Scientist: The target is a lamin tail domain-containing protein from Mycolicibacterium: MGAAYLERALINPVGPDPGHEAVVIGNRATTAVSLHGWRLVDRNGRESKLDAELAAGASAVIVLDGSGVQLGNSGGNLLLVDDRGTQVDSVTYSRIDADVVDRYVRFQR

The starting antibody Fv, with its heavy chain (HC) and light chain (LC) each numbered sequentially, is: VH: EVQLQESGPSLVKPSQTLSLTCSVTGDSITDDTWSWIRKFPGNKLEYMGYIFHLDNTDYHPSLKSRISITRDTSKNQHYLQLSSVTTEDTATYYCANGGGQYWGEGTLVTVSA VL: DIVLTQSPATLSVTPGDSVSLSCRASQSVGKKLHWYQQKSHESPRLLIKYASTLESGIPSRFSGSGSGTDFTLSINSVETEDFGMYFCQQYYSLTLTFGGGTKLEIK

The two are predicted to dock like this:
């Protein structure tokens, strides 16, 4: 169970998806975590590179600009991969989750 | 249960800045988009703009030079400022979440000399 | 701006009638279109989201259909509490816009 985890996502935002979709990554550790060199990977293998610092207990909003990960409207999955290529977290989201307009949806575990 | 309430002056003079507050209870404003909409006499609705993650904003182009939407997450409030008002800005002003599920009661603002 | 044209401007009906309200977009908005009801002295109330999904708590006599540029709100068997204004609203573009509205009134 890694310190950094996939917390929630804005899957069906108000406005066009690029620049308006987002993923929130949390740090459950009592120490800071660097996401430098980490990445998000979607079900189609698209990747978004990360470069954020997370203080203990903090969260970061990762804006998806459309050049990497895209959150599908019919459901999907999302991986958090560290700078060594290790899968740190994996989540799925349903079509029902993707139909929630303009609110963050917590990933089910 | 999420509730929104607009507050601010009901009368503003031309050329002044209109300032309104939206107070949100029952949920945190951090995770949603928060918007301002106005209804003119004659039942025409205008989506003025919204604020979303990382304090990014999108404004209606006709208002862009004189609108500011901001928020204070510690007070769970978001704000509208509209500068250089004229009588054509007389409307009922609503705050709402971006998905349109929750609306304030609306507040009539009259711009009159 | 994406212009939403609603028709008719006014629709006069008797309770029990079934009606359809039209919203046409000046360019495709996909399914990113909401329908709202607004009664006198009330705030707008979301009825249909994402073109066809009924909002929680909204009676099943309301339904929405369409995609792209042509959208319809249907009310099967209008009830007395349904009279008022109906607006469509697109959120496809960064400049969100409303239609001009349809007034549903008692005949």
């Amino acid at each position: 169970m890694g310190a950094a985890y996939l917390e929630r996502a804005l899957i069906n935002p108000v406005g066009p998806d690029p620049g308006h979709e987002a993923v929130v990554i949390g740090n459950r550790a009592t120490t800071a975590v660097s996401l430098h060199g980490w990445r998000l990977v979607d079900r189609n293998g698209r990747e978004s590179k990360l470069d954020a610092e997370l203080a203990a207990g903090a969260s970061a909003v990762i804006v998806l600009d459309g050049s990497g990960v895209q959150l599908g409207n019919s459901g999907g999955n999302l991986l958090l991969v560290d700078d060594r290529g290790t899968q740190v977290d994996s989540v799925t989201y349903s079509r029902i989750d993707a139909d929630v307009v303009d609110r963050y949806v917590r990933f089910q575990r | 249960e999420v509730q929104l309430q607009e507050s601010g002056p009901s009368l503003v003079k031309p050329s002044q800045t209109l300032s309104l507050t939206c107070s949100v209870t029952g949920d945190s404003i951090t995770d949603d988009t928060w918007s301002w909409i106005r209804k003119f006499p004659g039942n025409k609705l205008e989506y003025m703009g919204y604020i979303f993650h990382l304090d990014n904003t999108d404004y209606h182009p006709s208002l862009k030079s004189r609108i500011s939407i901001t928020r204070d997450t510690s007070k769970n409030q978001h704000y509208l400022q509209l500068s250089s008002v004229t009588t054509e800005d007389t409307a009922t002003y609503y705050c709402a979440n971006g998905g349109g599920q929750y609306w304030g009661e609306g507040t009539l603002v009259t711009v009159s000399a | 701006d994406i212009v939403l044209t609603q028709s008719p401007a006014t629709l006069s009906v008797t309770p029990g009638d079934s009606v359809s309200l039209s919203c046409r977009a000046s360019q495709s908005v996909g399914k990113k279109l909401h329908w709202y009801q607004q009664k006198s002295h009330e705030s707008p109330r979301l009825l249909i989201k994402y073109a066809s999904t009924l909002e929680s708590g909204i009676p099943s006599r309301f339904s929405g259909s369409g995609s792209g540029t042509d959208f319809t709100l249907s009310i099967n068997s209008v009830e007395t509490e349904d009279f008022g204004m109906y607006f469509c609203q697109q959120y496809y573009s960064l400049t969100l816009t409303f239609g001009g509205g349809t007034k549903l009134e008692i005949k």

All structures and binding effects here are computed, not measured.

What happens with LC Y91S and L94R, both in CDR-L3?

Colleague: The modelled interaction gets stronger, and this variant becomes the running best. Ser91 gives up the tyrosine's contact with target Val101 but keeps the packing on Val14 and the backbone hydrogen bond to Gly15. Arg94 rests on target Pro16, as leucine does. Elsewhere, new contacts include a salt bridge from HC Asp32 to target Arg103, so the interface may settle differently.

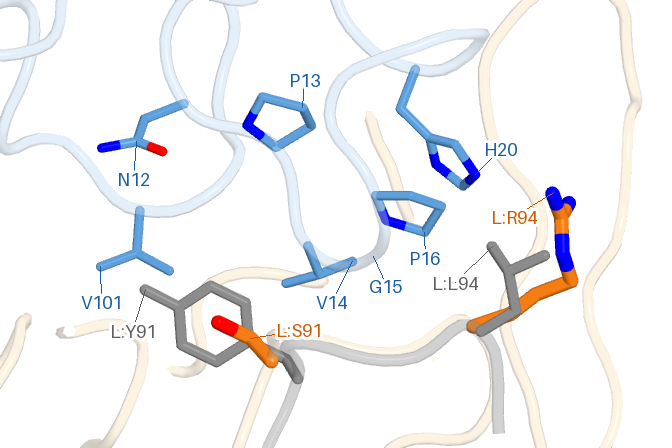
LC Y91S and L94R near target Val14, Gly15, Pro16 and Val101, with old side chains gray, new ones orange and target residues blue. In every panel, a dashed line is a polar contact in that particular model; only those that persist from model to model count as bonds in the text.

Scientist: What about HC G99A in CDR-H3 with LC S93Y?

Colleague: Predicted affinity is far lower, and no reliable pose emerges. HC Gly99 only grazes target Val101 and Asp102, as LC Ser93 does Gly15 and Pro16. Such light contacts don't explain the loss, though losing glycine's flexibility could matter.

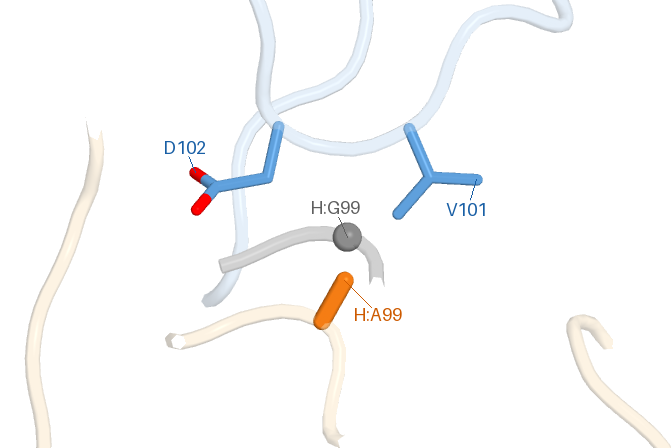
HC G99A beside target Val101 and Asp102.

Scientist: And HC G99K with LC L96V?

Colleague: This variant is predicted to bind much more weakly, with its placement uncertain. Lysine puts a long, charged chain beside target Val101, while the shorter valine may not reach target Val14, which LC Leu96 packs against. Either could be responsible.

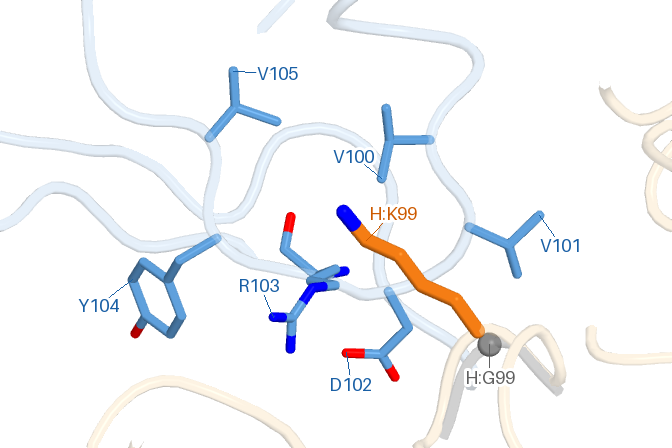
HC G99K laid onto the earlier design's pose, near target Val101, Asp102 and Arg103.

Scientist: Next is LC Y50R, in CDR-L2, with LC L96E.

Colleague: The modelled interaction gets far weaker, leaving no trustworthy pose. LC Tyr50 hydrogen-bonds to target Asn12 and lies against Asp99 and Val101. Arginine removes that ring, and glutamate places a charge by the nonpolar target Val14, where shedding water is probably costly.

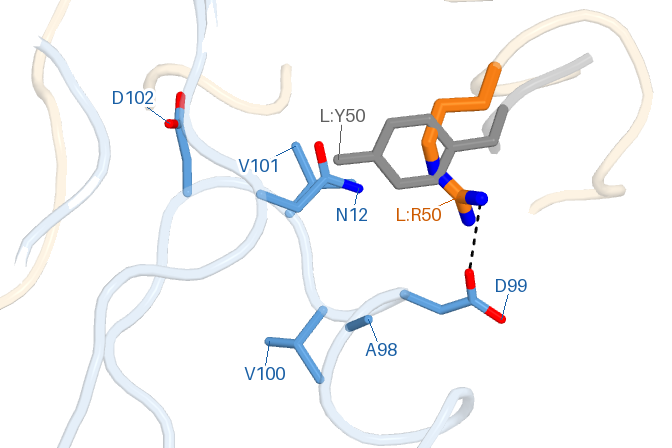
LC Y50R near target Asn12, Asp99 and Val101.

Scientist: How does HC T33E, in CDR-H1, fare with LC Y50L?

Colleague: Predicted affinity drops sharply, and the binder's position is unresolved. HC Thr33 hydrogen-bonds to target Asp102, which glutamate would be expected to repel. Leucine at LC 50 offers neither the flat ring nor the hydroxyl that meets target Asn12.

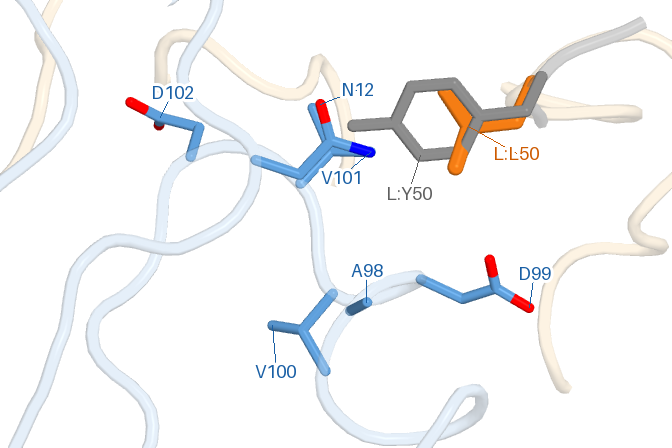
LC Y50L near target Asn12, Asp99 and Val101.

Scientist: Suppose tyrosines go in at HC D58Y and LC R94Y.

Colleague: Much weaker binding is predicted, without a dependable pose. In the running best, HC Asp58 hardly reaches target His20, and LC Arg94 lies on Pro16. The rings might fit poorly along this target loop, but the contacts don't single out a cause.

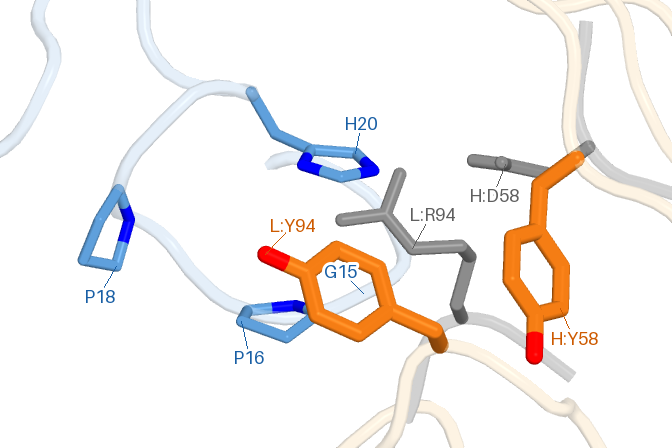
LC R94Y and HC D58Y near target Pro16 and His20.

Scientist: What does HC Y50W, in CDR-H2, do alone?

Colleague: It makes the modelled interaction far weaker, and no convincing pose remains. HC Tyr50 sits against both target Val14 and His20. Tryptophan is also aromatic, but its wider double ring probably doesn't fit that space.

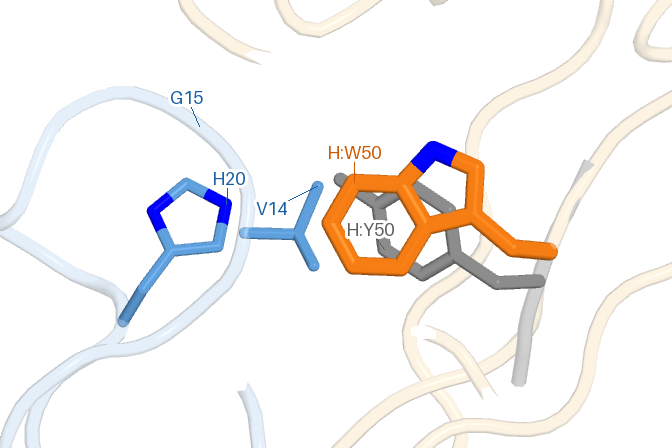
HC Y50W beside target Val14, Gly15 and His20.

Scientist: And LC Y50F alone?

Colleague: The variant is predicted to bind more tightly and becomes the running best. Removing the hydroxyl costs the hydrogen bonds to target Asn12, yet the ring still packs on Asn12, Asp99 and Val101 and now reaches Val100. I infer that ring packing is worth more here than those bonds, which must compete with water.

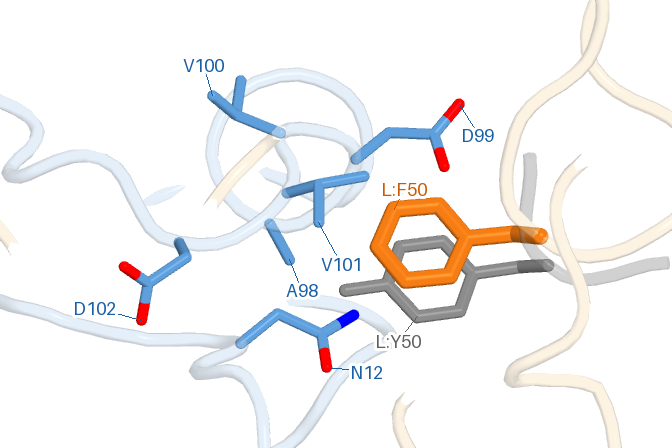
LC Y50F against target Asn12, Asp99, Val100 and Val101.

Scientist: What comes of HC D32L with HC G99W?

Colleague: Predicted affinity is much lower, despite new packing by Leu32 on target Arg103 and by Trp99 on Val14 and Val101. HC Gln101 and LC Lys49 lose their hydrogen bonds to the target backbone at Val101 and Asp99, respectively, and LC His34 leaves Val101. The large ring may be displacing useful neighbours, though leucine could share the blame.

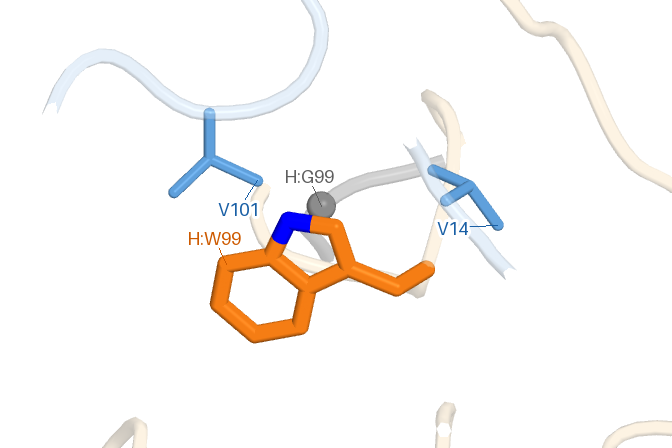
HC G99W near target Val14 and Val101, with the old binder laid onto the new pose.

Scientist: What if LC F50Y and R94L restore two starting residues?

Colleague: The modelled interaction weakens greatly, and the pose is in doubt. Tyrosine returns the hydroxyl near target Asn12, and leucine removes a charge near Gly15 and Pro16. This sequence differs from the first variant only at LC 94, suggesting that arginine matters, at least alongside Ser91. Its sparse contacts don't reveal why.

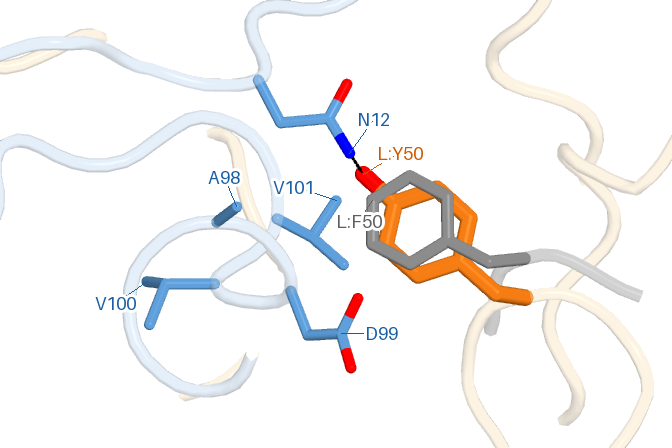
LC F50Y near target Asn12, Asp99, Val100 and Val101.

Scientist: How about LC S91Q?

Colleague: That is predicted to bind far more weakly. Gln91 keeps serine's contacts with target Val14 and Gly15 and even adds a hydrogen bond to the Pro13 backbone. The contacts don't account for the drop, although immobilizing a long, flexible polar side chain may cost more than the bond returns.

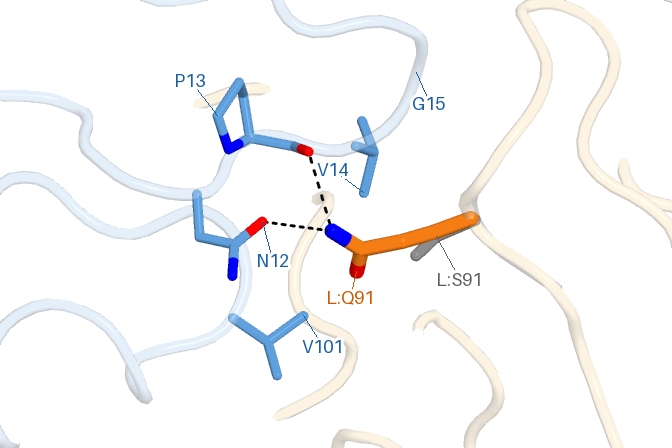
LC S91Q beside target Pro13, Val14 and Gly15.

Scientist: And LC S91N together with LC Y92S?

Colleague: Predicted affinity is higher, making this the running best. Asn91 preserves the contacts with target Val14 and Gly15, while position 92 only skims Gly15 and Pro16 with either residue. LC Lys32 gains a hydrogen bond to the Gly15 backbone. The pair may seat the light chain better on this loop, but their contributions can't be separated.

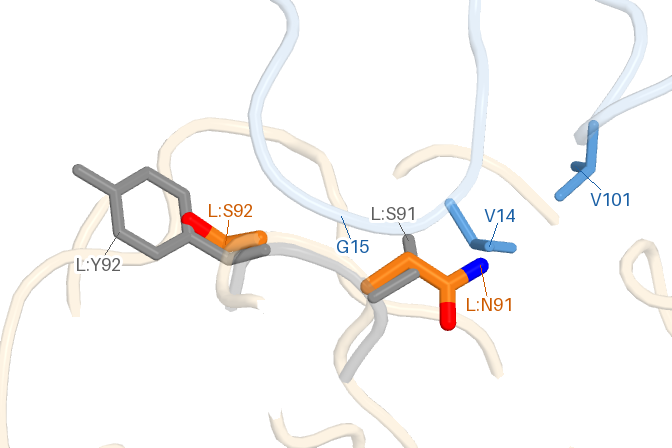
LC S91N and Y92S near target Val14, Gly15 and Val101.

Scientist: What follows from HC D32E with LC S93D?

Colleague: The modelled interaction gets stronger, so both mutations join the running best. HC Asp32 scarcely meets target Tyr104, whereas glutamate, one carbon longer, packs on Arg103 and Tyr104 and hydrogen-bonds to the Tyr104 backbone. LC Asp93 stays as peripheral as serine. The added reach is a plausible explanation, though it isn't tested alone.

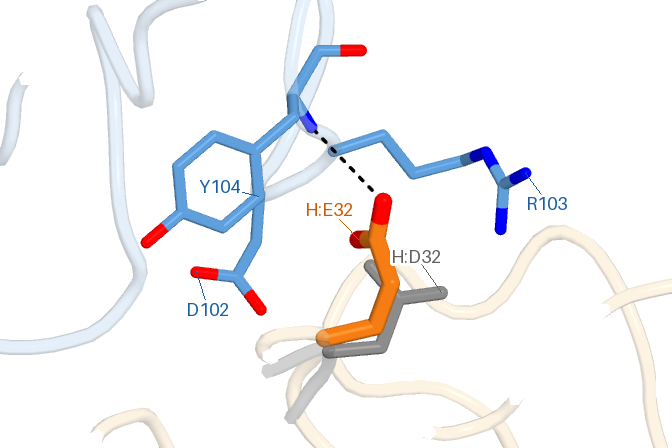
HC D32E beside target Asp102, Arg103 and Tyr104.

Scientist: Now take HC F52Y with HC G98S.

Colleague: Predicted affinity is lower. Tyr52 packs on target His20 just as phenylalanine does, and Ser98 presses on Val14 and Asp102, which glycine only brushes. HC Tyr50 trades its packing on His20 for a hydrogen bond, and HC Asp58 also bonds to His20. Those polar gains may not repay the lost packing.

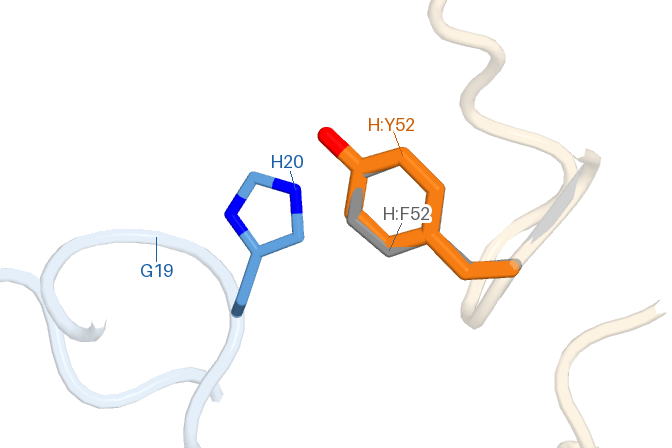
HC F52Y beside target Gly19 and His20.

Scientist: What about HC D27L and LC F50R?

Colleague: The variant is predicted to bind much more weakly. Leucine loses HC Asp27's salt bridge to target Arg103. HC Glu32 takes up that pairing but leaves Tyr104, and HC Asp31 comes off Val61. LC Arg50 gains a salt bridge to target Asp99 and a hydrogen bond to Asn12, but loses Val100. The new charge pairs apparently fail to compensate.

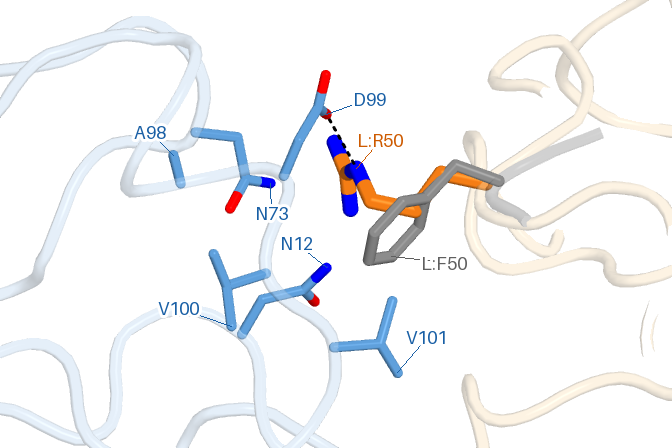
LC F50R near target Asn12, Asp99, Val100 and Val101.

Scientist: And HC F52R with LC N91Q?

Colleague: The modelled interaction becomes far weaker. Arg52 stays on target His20 and adds a hydrogen bond to the Gly19 backbone, while Gln91 again bonds to Pro13. However, LC Lys32 loses its bonds to the target backbone at Pro13 and Gly15, and HC Glu32 loses its bond to Tyr104. Glutamine is suspect given its earlier result, but arginine may contribute.

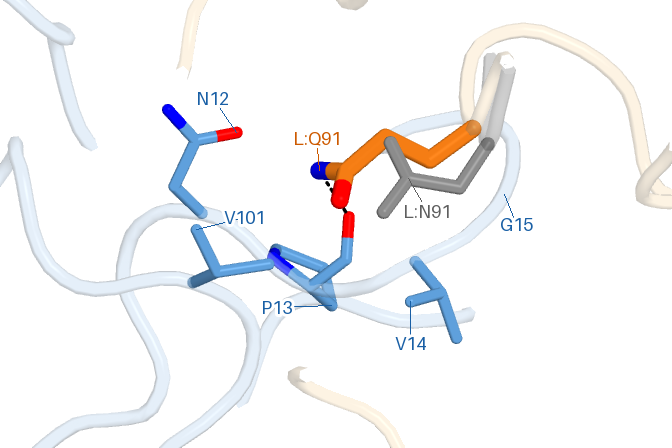
LC N91Q beside target Pro13, Val14 and Gly15.

Scientist: What happens with HC G98Q and LC N91F?

Colleague: Predicted affinity falls steeply, with no credible pose. Glutamine may crowd target Val14 and Asp102, while phenylalanine replaces the small amide by Val14 and Gly15. The starting design accommodates tyrosine at LC 91, so ring size alone is an unlikely explanation.

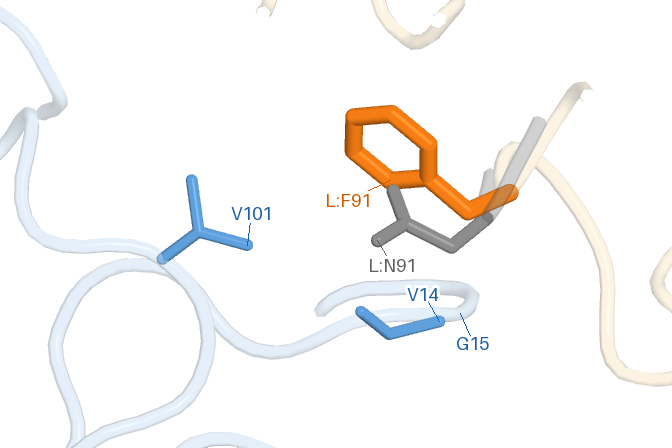
LC N91F near target Val14, Gly15 and Val101.

Scientist: Which design comes out best overall?

Colleague: The one carrying HC D32E and LC Y50F, Y91N, Y92S, S93D and L94R. It has a confident modelled interface and is predicted to bind far more tightly than the start. Its sequence is: VH: EVQLQESGPSLVKPSQTLSLTCSVTGDSITDETWSWIRKFPGNKLEYMGYIFHLDNTDYHPSLKSRISITRDTSKNQHYLQLSSVTTEDTATYYCANGGGQYWGEGTLVTVSA VL: DIVLTQSPATLSVTPGDSVSLSCRASQSVGKKLHWYQQKSHESPRLLIKFASTLESGIPSRFSGSGSGTDFTLSINSVETEDFGMYFCQQNSDRTLTFGGGTKLEIK

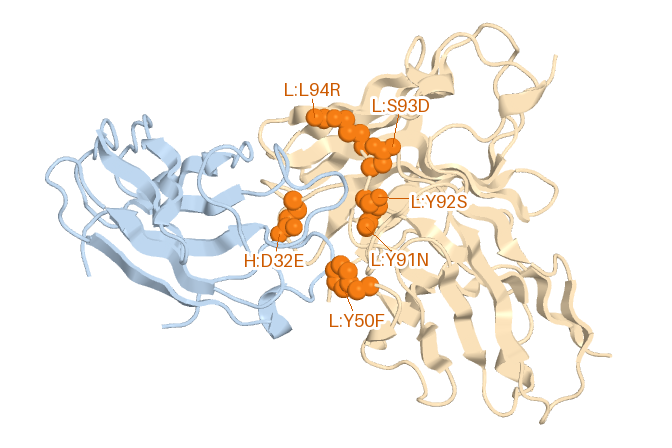
The final complex, with the target pale blue, the binder pale orange and side chains that differ from the start as orange spheres.

Scientist: So what does this target want from a binder?

Colleague: The predictions favor gripping two target loops. On the first, Val14 takes packing from HC Tyr50, LC Asn91 and LC Leu96, and His20 takes the rings of HC Tyr50, Phe52 and His53. LC Lys32 bonds to this loop's backbone and pairs with Asp17. They favor a compact polar residue at LC 91 and arginine at LC 94, over Pro16.

On the second loop, they favor phenylalanine at LC 50 against target Asp99 to Val101, supported by LC His34, LC Lys49 and HC Gln101, with HC Thr33 bonding to Asp102. Acidic CDR-H1 residues suit the neighbouring basic patch: HC Asp27 pairs with target Arg103, HC Asp31 pairs with Arg8, and HC Glu32 reaches Tyr104.

The clearest things to avoid are tryptophan at HC 50 and glutamine at LC 91. Replacing HC Gly98, HC Gly99 or LC Leu96, or putting a nonaromatic residue at LC 50, also looks unfavorable, though that evidence comes only from paired mutations. Throughout, the predictions favor preserving the fit of existing contacts over simply adding a hydrogen bond or salt bridge.